The target was a bacterial LAGLIDADG homing endonuclease domain-containing protein.

Target sequence: MSIISSEKTSGADNQQERLKFGYWISGFTDGEGCFSVAVINNKTTKFGKQIFPEFVVTQGEKSLSALKKINKFFGCGNIFVNKRYDNHNENLYRYCVRSLQELDSKIIPFFEKYPLHTYKQNDFFIFKKVVKAMIQKEHLSESGRKKILKLISKMNRKKR

Starting minibinder sequence: QMTIEEFIERFAKERVKTKGLKLNIDEAINAMSYITEGDSEEEAKEAKQLMRSYLEQFLKEAQ

All structures and changes in binding described here were computed rather than measured.

With the replacements E14L and Y34F, the binder's predicted affinity fell sharply from that of the starting design. Glu14, in the binder's first helix, had lain against target Phe80 and formed salt bridges with target Arg94 and Arg98, while Tyr34, in its second helix, had hydrogen-bonded to Arg98. The variant could not be placed reliably on the target. Removing two polar partners of Arg98 was a plausible cause, although neither replacement was isolated.

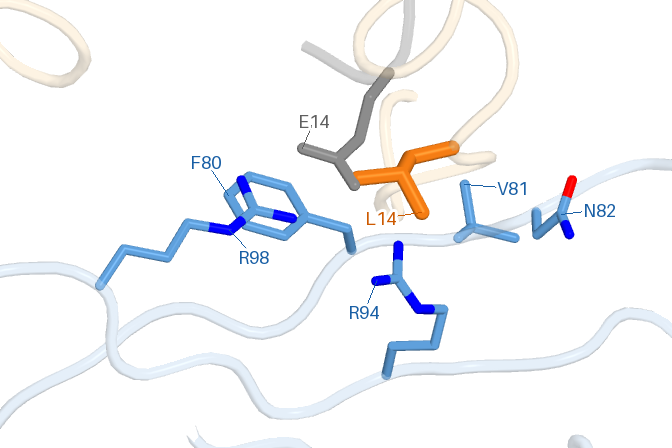
E14L laid onto the earlier pose, with the old side chain in gray, the new one in orange and target residues including Phe80, Arg94 and Arg98 in blue. Only one of the repeated predictions is pictured each time, with dashes for its possible hydrogen bonds; a bond that most other predictions lack is treated as absent in the text.

The E43R design was predicted to bind more loosely than the running best, still the starting design. Glu43, in the binder's third helix, had rested against Thr45 in a target loop. No dependable complex emerged with arginine, whose greater length or positive charge may have been unfavorable near target Lys46.

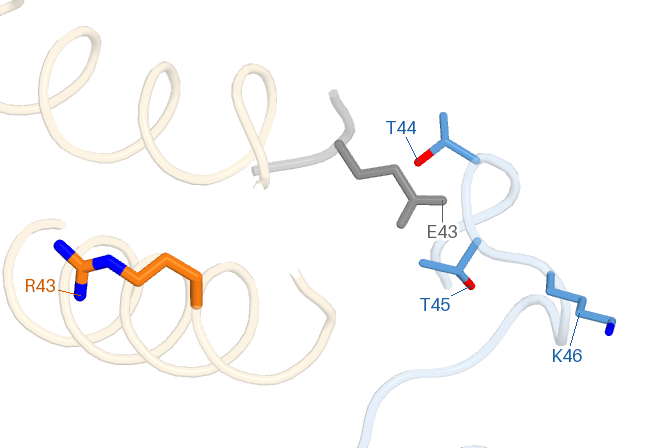
E43R laid onto the earlier pose, beside target Thr44, Thr45 and Lys46.

F7W and R15G together were expected to make a poorer binder than the running best. In the binder's first helix, Phe7 had contacted target Ile40 and Phe52, and Arg15 had contacted target Phe80. The variant's position was uncertain, but tryptophan may have crowded the hydrophobic patch, and glycine both removes a side chain and tends to destabilize helices.

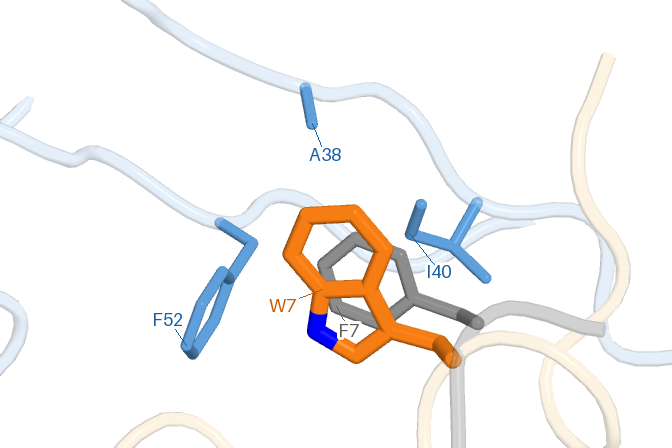
F7W with target Ala38, Ile40 and Phe52.

The binding prediction for R15Y was essentially no change, and the replacement was not kept. Tyrosine lay against target Phe80 as arginine had, suggesting that either could cover this ring. Elsewhere, binder Tyr34 and Glu37 gained contact with target Ser99, while binder Ile35 lost its backbone hydrogen bond to target Gln50.

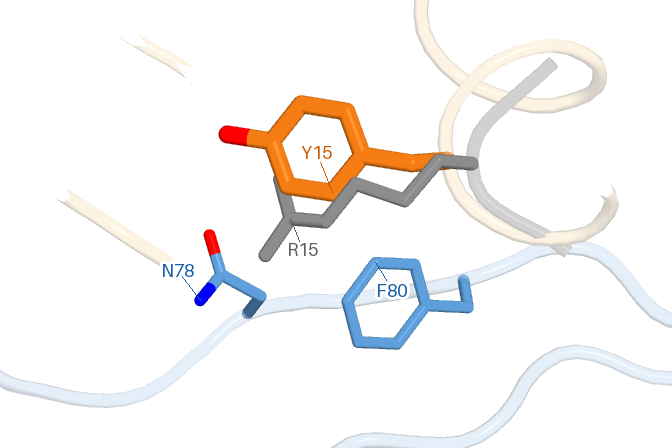
R15Y with target Asn78 and Phe80.

When the binder carried E37R, its computed affinity dropped steeply. Glu37, in the loop after the binder's second helix, had leaned on target Leu100, and the variant had no well-defined binding mode. That contact alone did not explain so large a loss, although a positive charge may have been repelled by nearby target Arg98.

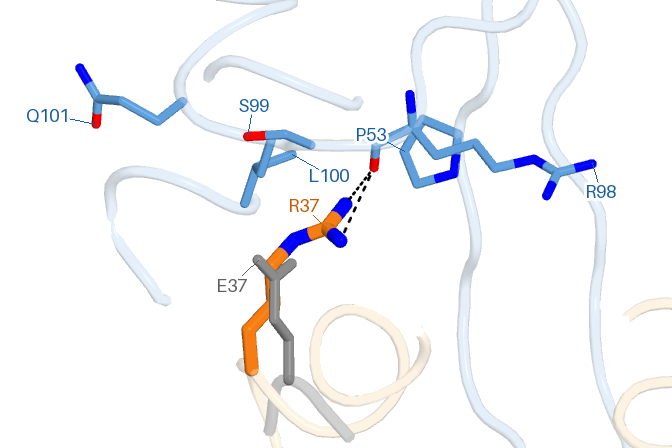
E37R with target Arg98, Ser99 and Leu100.

The design with Q1D and I35L was predicted to bind less tightly than the running best. The binder's N-terminal Gln1 had hydrogen-bonded to target Asn41 and Lys49. Its Ile35, in the second helix, had touched target Phe52 and made a backbone hydrogen bond to target Gln50. The new contacts could not be assigned, and either aspartate's shorter reach or leucine's different branching might have been responsible.

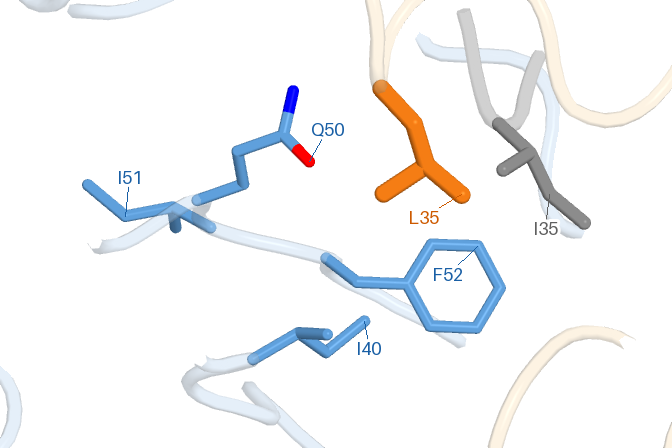
I35L with target Ile40, Gln50 and Phe52.

F11W was predicted to give a far poorer binder than the running best. Phe11, in the binder's first helix, had lain against target Arg98. Tryptophan often stacks well with arginine, yet no reliable complex was obtained, possibly because the larger ring did not fit.

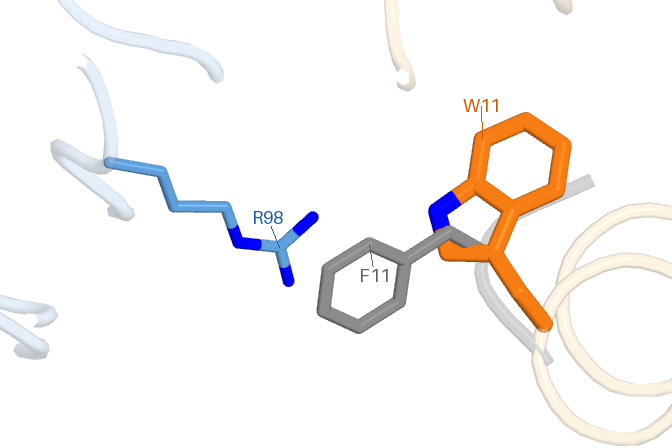
F11W with target Arg98.

For D39L, the prediction was a large gain in binding, and this design became the running best. Asp39, in a binder loop, had hydrogen-bonded to target Gln50, whereas leucine settled against target Thr45. Contacts of binder Ile4 with target Phe52 and of binder Glu37 with target Leu100 were lost. Leucine may have suited the partly nonpolar threonine while avoiding the cost of drawing a carboxylate out of water, a cost that a hydrogen bond does not always repay.

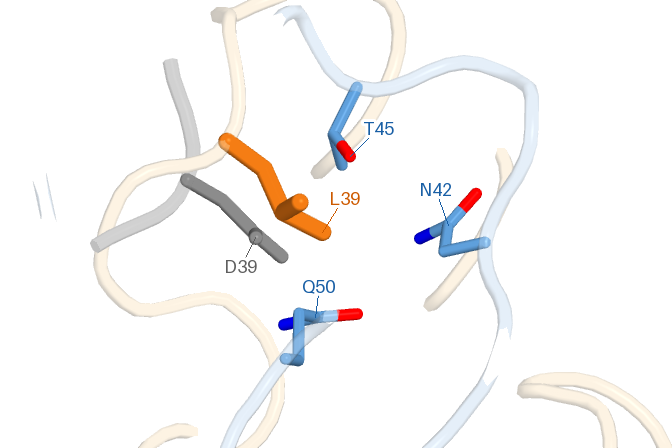
D39L with target Asn42, Thr45 and Gln50.

With E14D and L39E, the expected affinity fell far below that of the new running best. Binder Glu14 had contacted target Phe80 and paired with target Arg98, and binder Leu39 had met target Thr45. The variant's placement was unresolved. Aspartate kept the charge at position 14 but may have lacked the reach, while glutamate returned an acid to position 39, where leucine had outperformed aspartate.

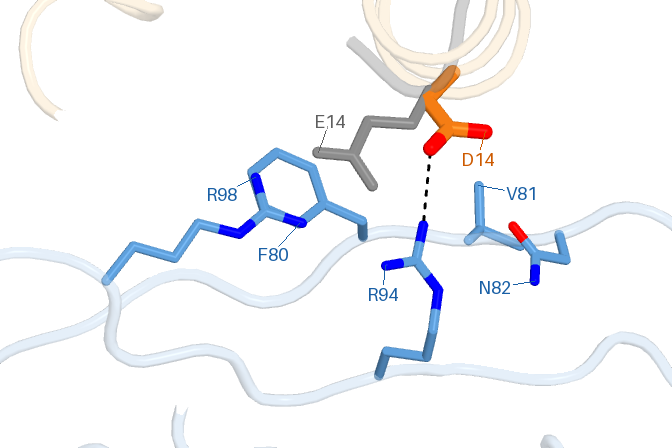
E14D with target Phe80, Arg94 and Arg98.

The design combining F7L and E37D was predicted to bind more tightly than the running best, and both replacements were carried forward. Binder Leu7 preserved the contacts with target Ile40 and Phe52, although binder Ile4 lost its own contact with Ile40. Binder Glu37 had only grazed the target, whereas Asp37 lay against target His139, hydrogen-bonded to it, and made a backbone hydrogen bond to target Gln50. The shorter acid may have anchored the loop, but its contribution was not separated from that of Leu7.

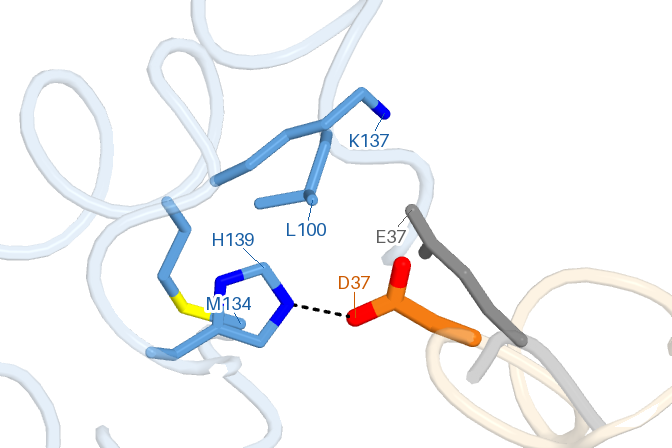
E37D with target Leu100, Met134, Lys137 and His139.

F11R and E43A were computed to make a better binder again, and this design became the running best. Binder Arg11 lay against target Arg98 as phenylalanine had, despite bringing like charges together. Binder Glu43 had by then been contacting target Thr44, which alanine scarcely reached. These contacts did not readily explain the gain. Arginine side chains can stack, and nearby target Glu54 may have offset the repulsion, but either replacement could have supplied the benefit.

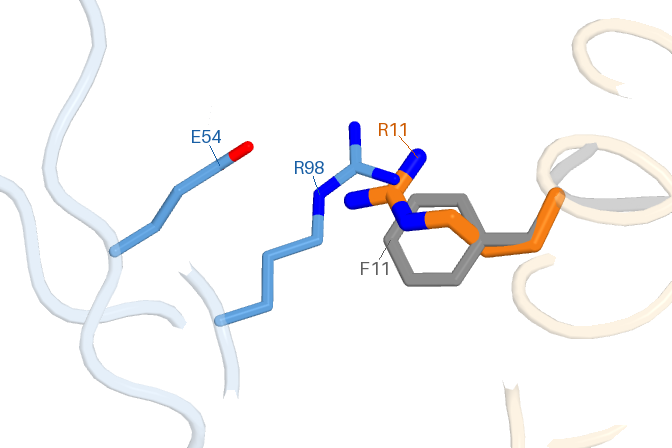
F11R with target Glu54 and Arg98.

The binding prediction for Q1M with E14A was a loss. At binder position 1, methionine gave up the hydrogen bond to target Lys49 but extended along target Val39, Ile40 and Asn41. Binder Ala14 lost the salt bridges to target Arg94 and Arg98 and only brushed target Phe80. The missing polar interactions probably outweighed the added N-terminal contact.

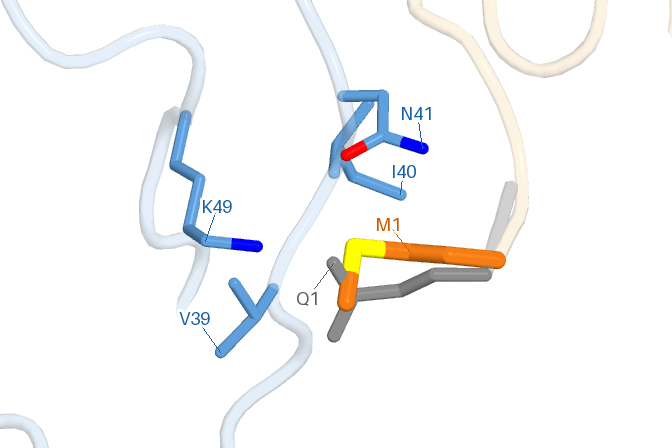
Q1M with target Val39, Ile40, Asn41 and Lys49.

When the binder carried M2W and D37L, its modelled affinity declined. Binder Trp2 reproduced methionine's contact with target Ile40 and its main-chain hydrogen bond with target Asn41. Binder Leu37 traded the hydrogen bonds to target Gln50 and His139 for contact with target Leu100, and binder Leu7 lost contact with Ile40. The trade at position 37 was a plausible cause, though the bulkier Trp2 may also have contributed.

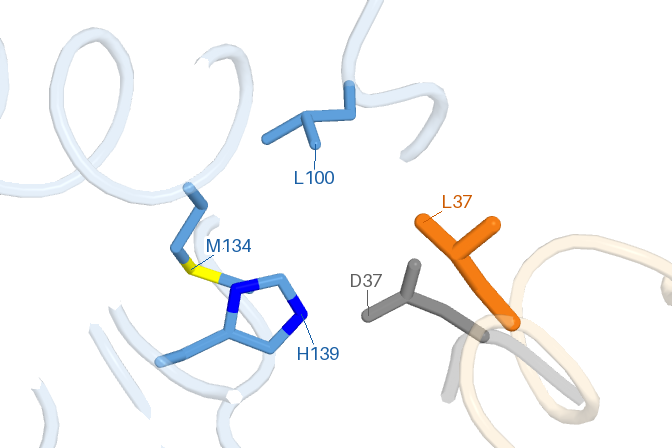
D37L with target Leu100, Met134 and His139.

The K17T design was expected to bind on par with the running best and was not retained. Lys17, in the binder's first helix, had made only glancing contact with target Val81 and Lys83. Threonine sat more closely against Lys83 without evident benefit, consistent with a peripheral position.

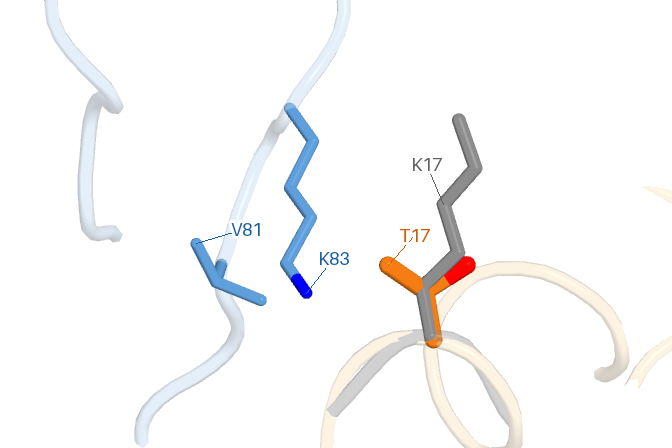
K17T with target Val81 and Lys83.

E14Q with I35R was predicted to produce a much poorer binder than the running best, and its orientation on the target was uncertain. Glutamine matched binder Glu14 in size but lacked the charge for salt bridges with target Arg94 and Arg98. Arginine put a long, charged side chain at binder position 35, whose backbone had hydrogen-bonded to target Gln50. Either change could have been damaging.

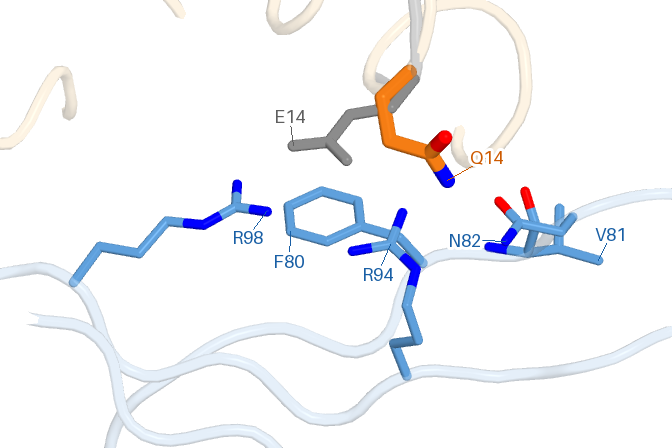
E14Q laid onto the earlier pose, beside target Phe80, Arg94 and Arg98.

For I35S alone, the prediction was a large loss of binding, with no trustworthy model of the complex. Binder Ile35 had engaged target Gln50 through its backbone, which serine could also do in principle, so that contact did not explain the result. The branched nonpolar side chain may have held the end of the second helix in place near target Phe52.

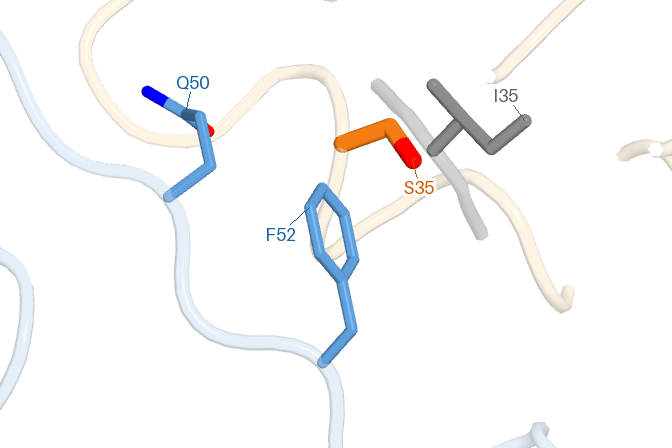
I35S with target Gln50 and Phe52.

With L7A and T36I, the binder's predicted affinity fell greatly. Binder Leu7 had nestled against target Ile40 and Phe52, whereas alanine hardly reached Phe52. Position 36, in the binder's second helix, only skimmed target Gln50 with either side chain. Phe52 also gained contact with binder Ile35 and lost it with binder Tyr34. An underfilled hydrophobic patch seemed the likelier cause, although T36I could not be excluded.

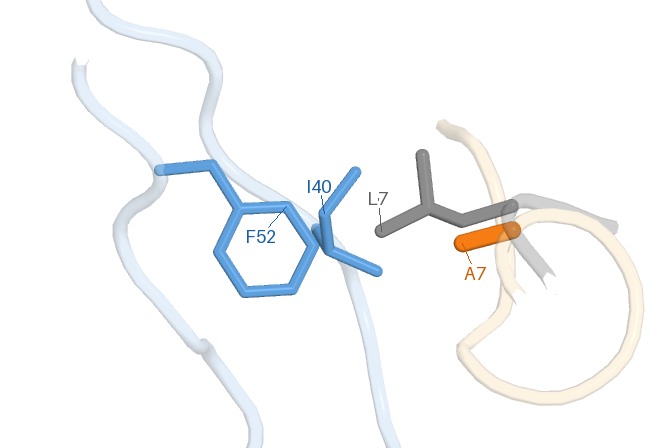
L7A with target Ile40 and Phe52.

The R11M design was computed to bind far more loosely than the running best. Methionine removed the like-charge pairing of binder Arg11 with target Arg98, yet the variant could not be positioned with confidence. This site may have preferred a flat group of moderate size, which arginine and phenylalanine offered but flexible methionine and bulky tryptophan did not.

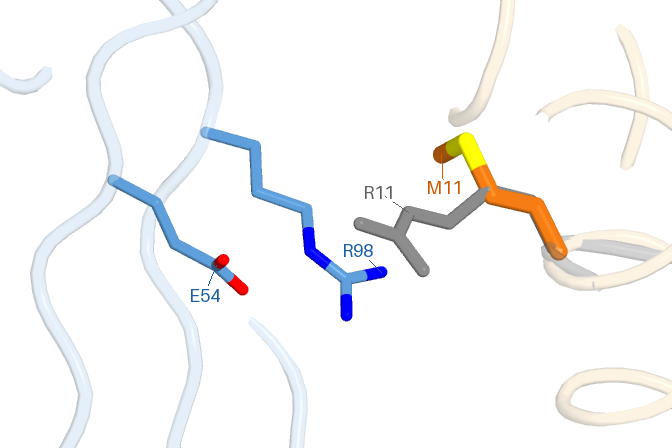
R11M laid onto the earlier pose, beside target Glu54 and Arg98.

The binding prediction for E14F was a large loss, and the new contacts could not be established. Phenylalanine might have met target Phe80, but it could not reproduce the salt bridges of binder Glu14 with target Arg94 and Arg98. This single replacement supported the inference from the paired ones that position 14 needed both the charge and the length of glutamate.

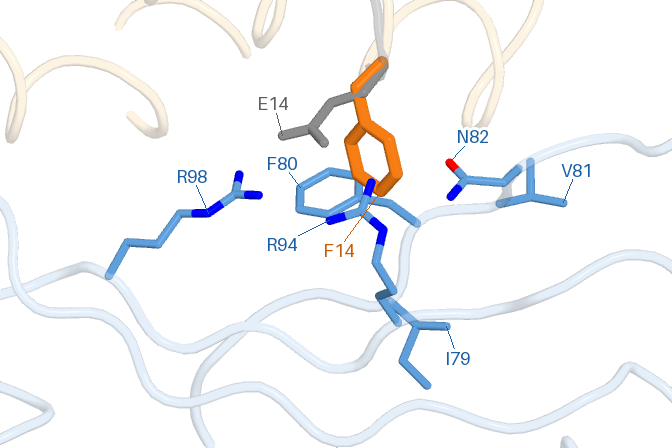
E14F laid onto the earlier pose, beside target Phe80, Arg94 and Arg98.

The best design overall carried F7L, F11R, E37D, D39L and E43A. It was predicted to bind far better than the starting design, and its interface was modelled with confidence.

Final sequence: QMTIEELIERRAKERVKTKGLKLNIDEAINAMSYITDGLSEEAAKEAKQLMRSYLEQFLKEAQ

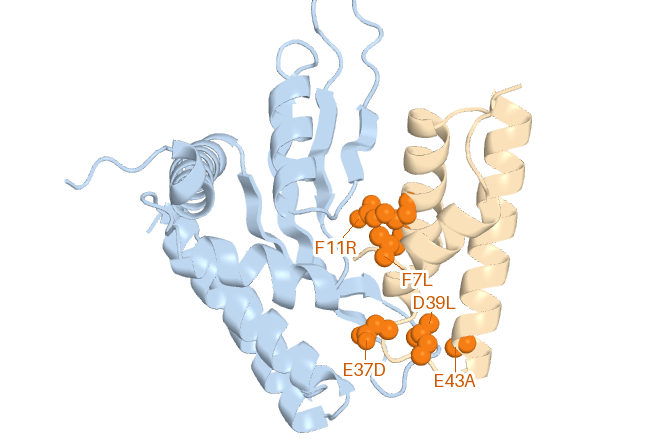
The whole final complex, with the target in pale blue, the binder in pale orange and the side chains that differ from the start as orange spheres.

Taken together, the predictions favored a binder whose first helix presented leucine at position 7 to target Ile40 and Phe52, arginine at 11 to target Arg98, and glutamate at 14 to target Phe80, Arg94 and Arg98. Binder Arg15 and Thr18 also covered Phe80 and hydrogen-bonded to target Asn78 and the Val81 backbone, respectively, although tyrosine was tolerated at 15. Near the N terminus, binder Met2 and Ile4 made main-chain hydrogen bonds with target Asn41.

Further along the binder, the predictions favored Tyr34 against target Phe52 and Arg98, isoleucine at 35, a short acid at 37 facing target His139, and nonpolar leucine at 39. That leucine gave the only gain traced to a single replacement and ended up against target Gln50. The predictions disfavored tryptophan or methionine at 11, phenylalanine at 14, serine at 35 and arginine at 37 or 43. Less directly, the paired replacements argued against the other substitutes for Glu14, against alanine or tryptophan at 7, and against returning an acid to 39.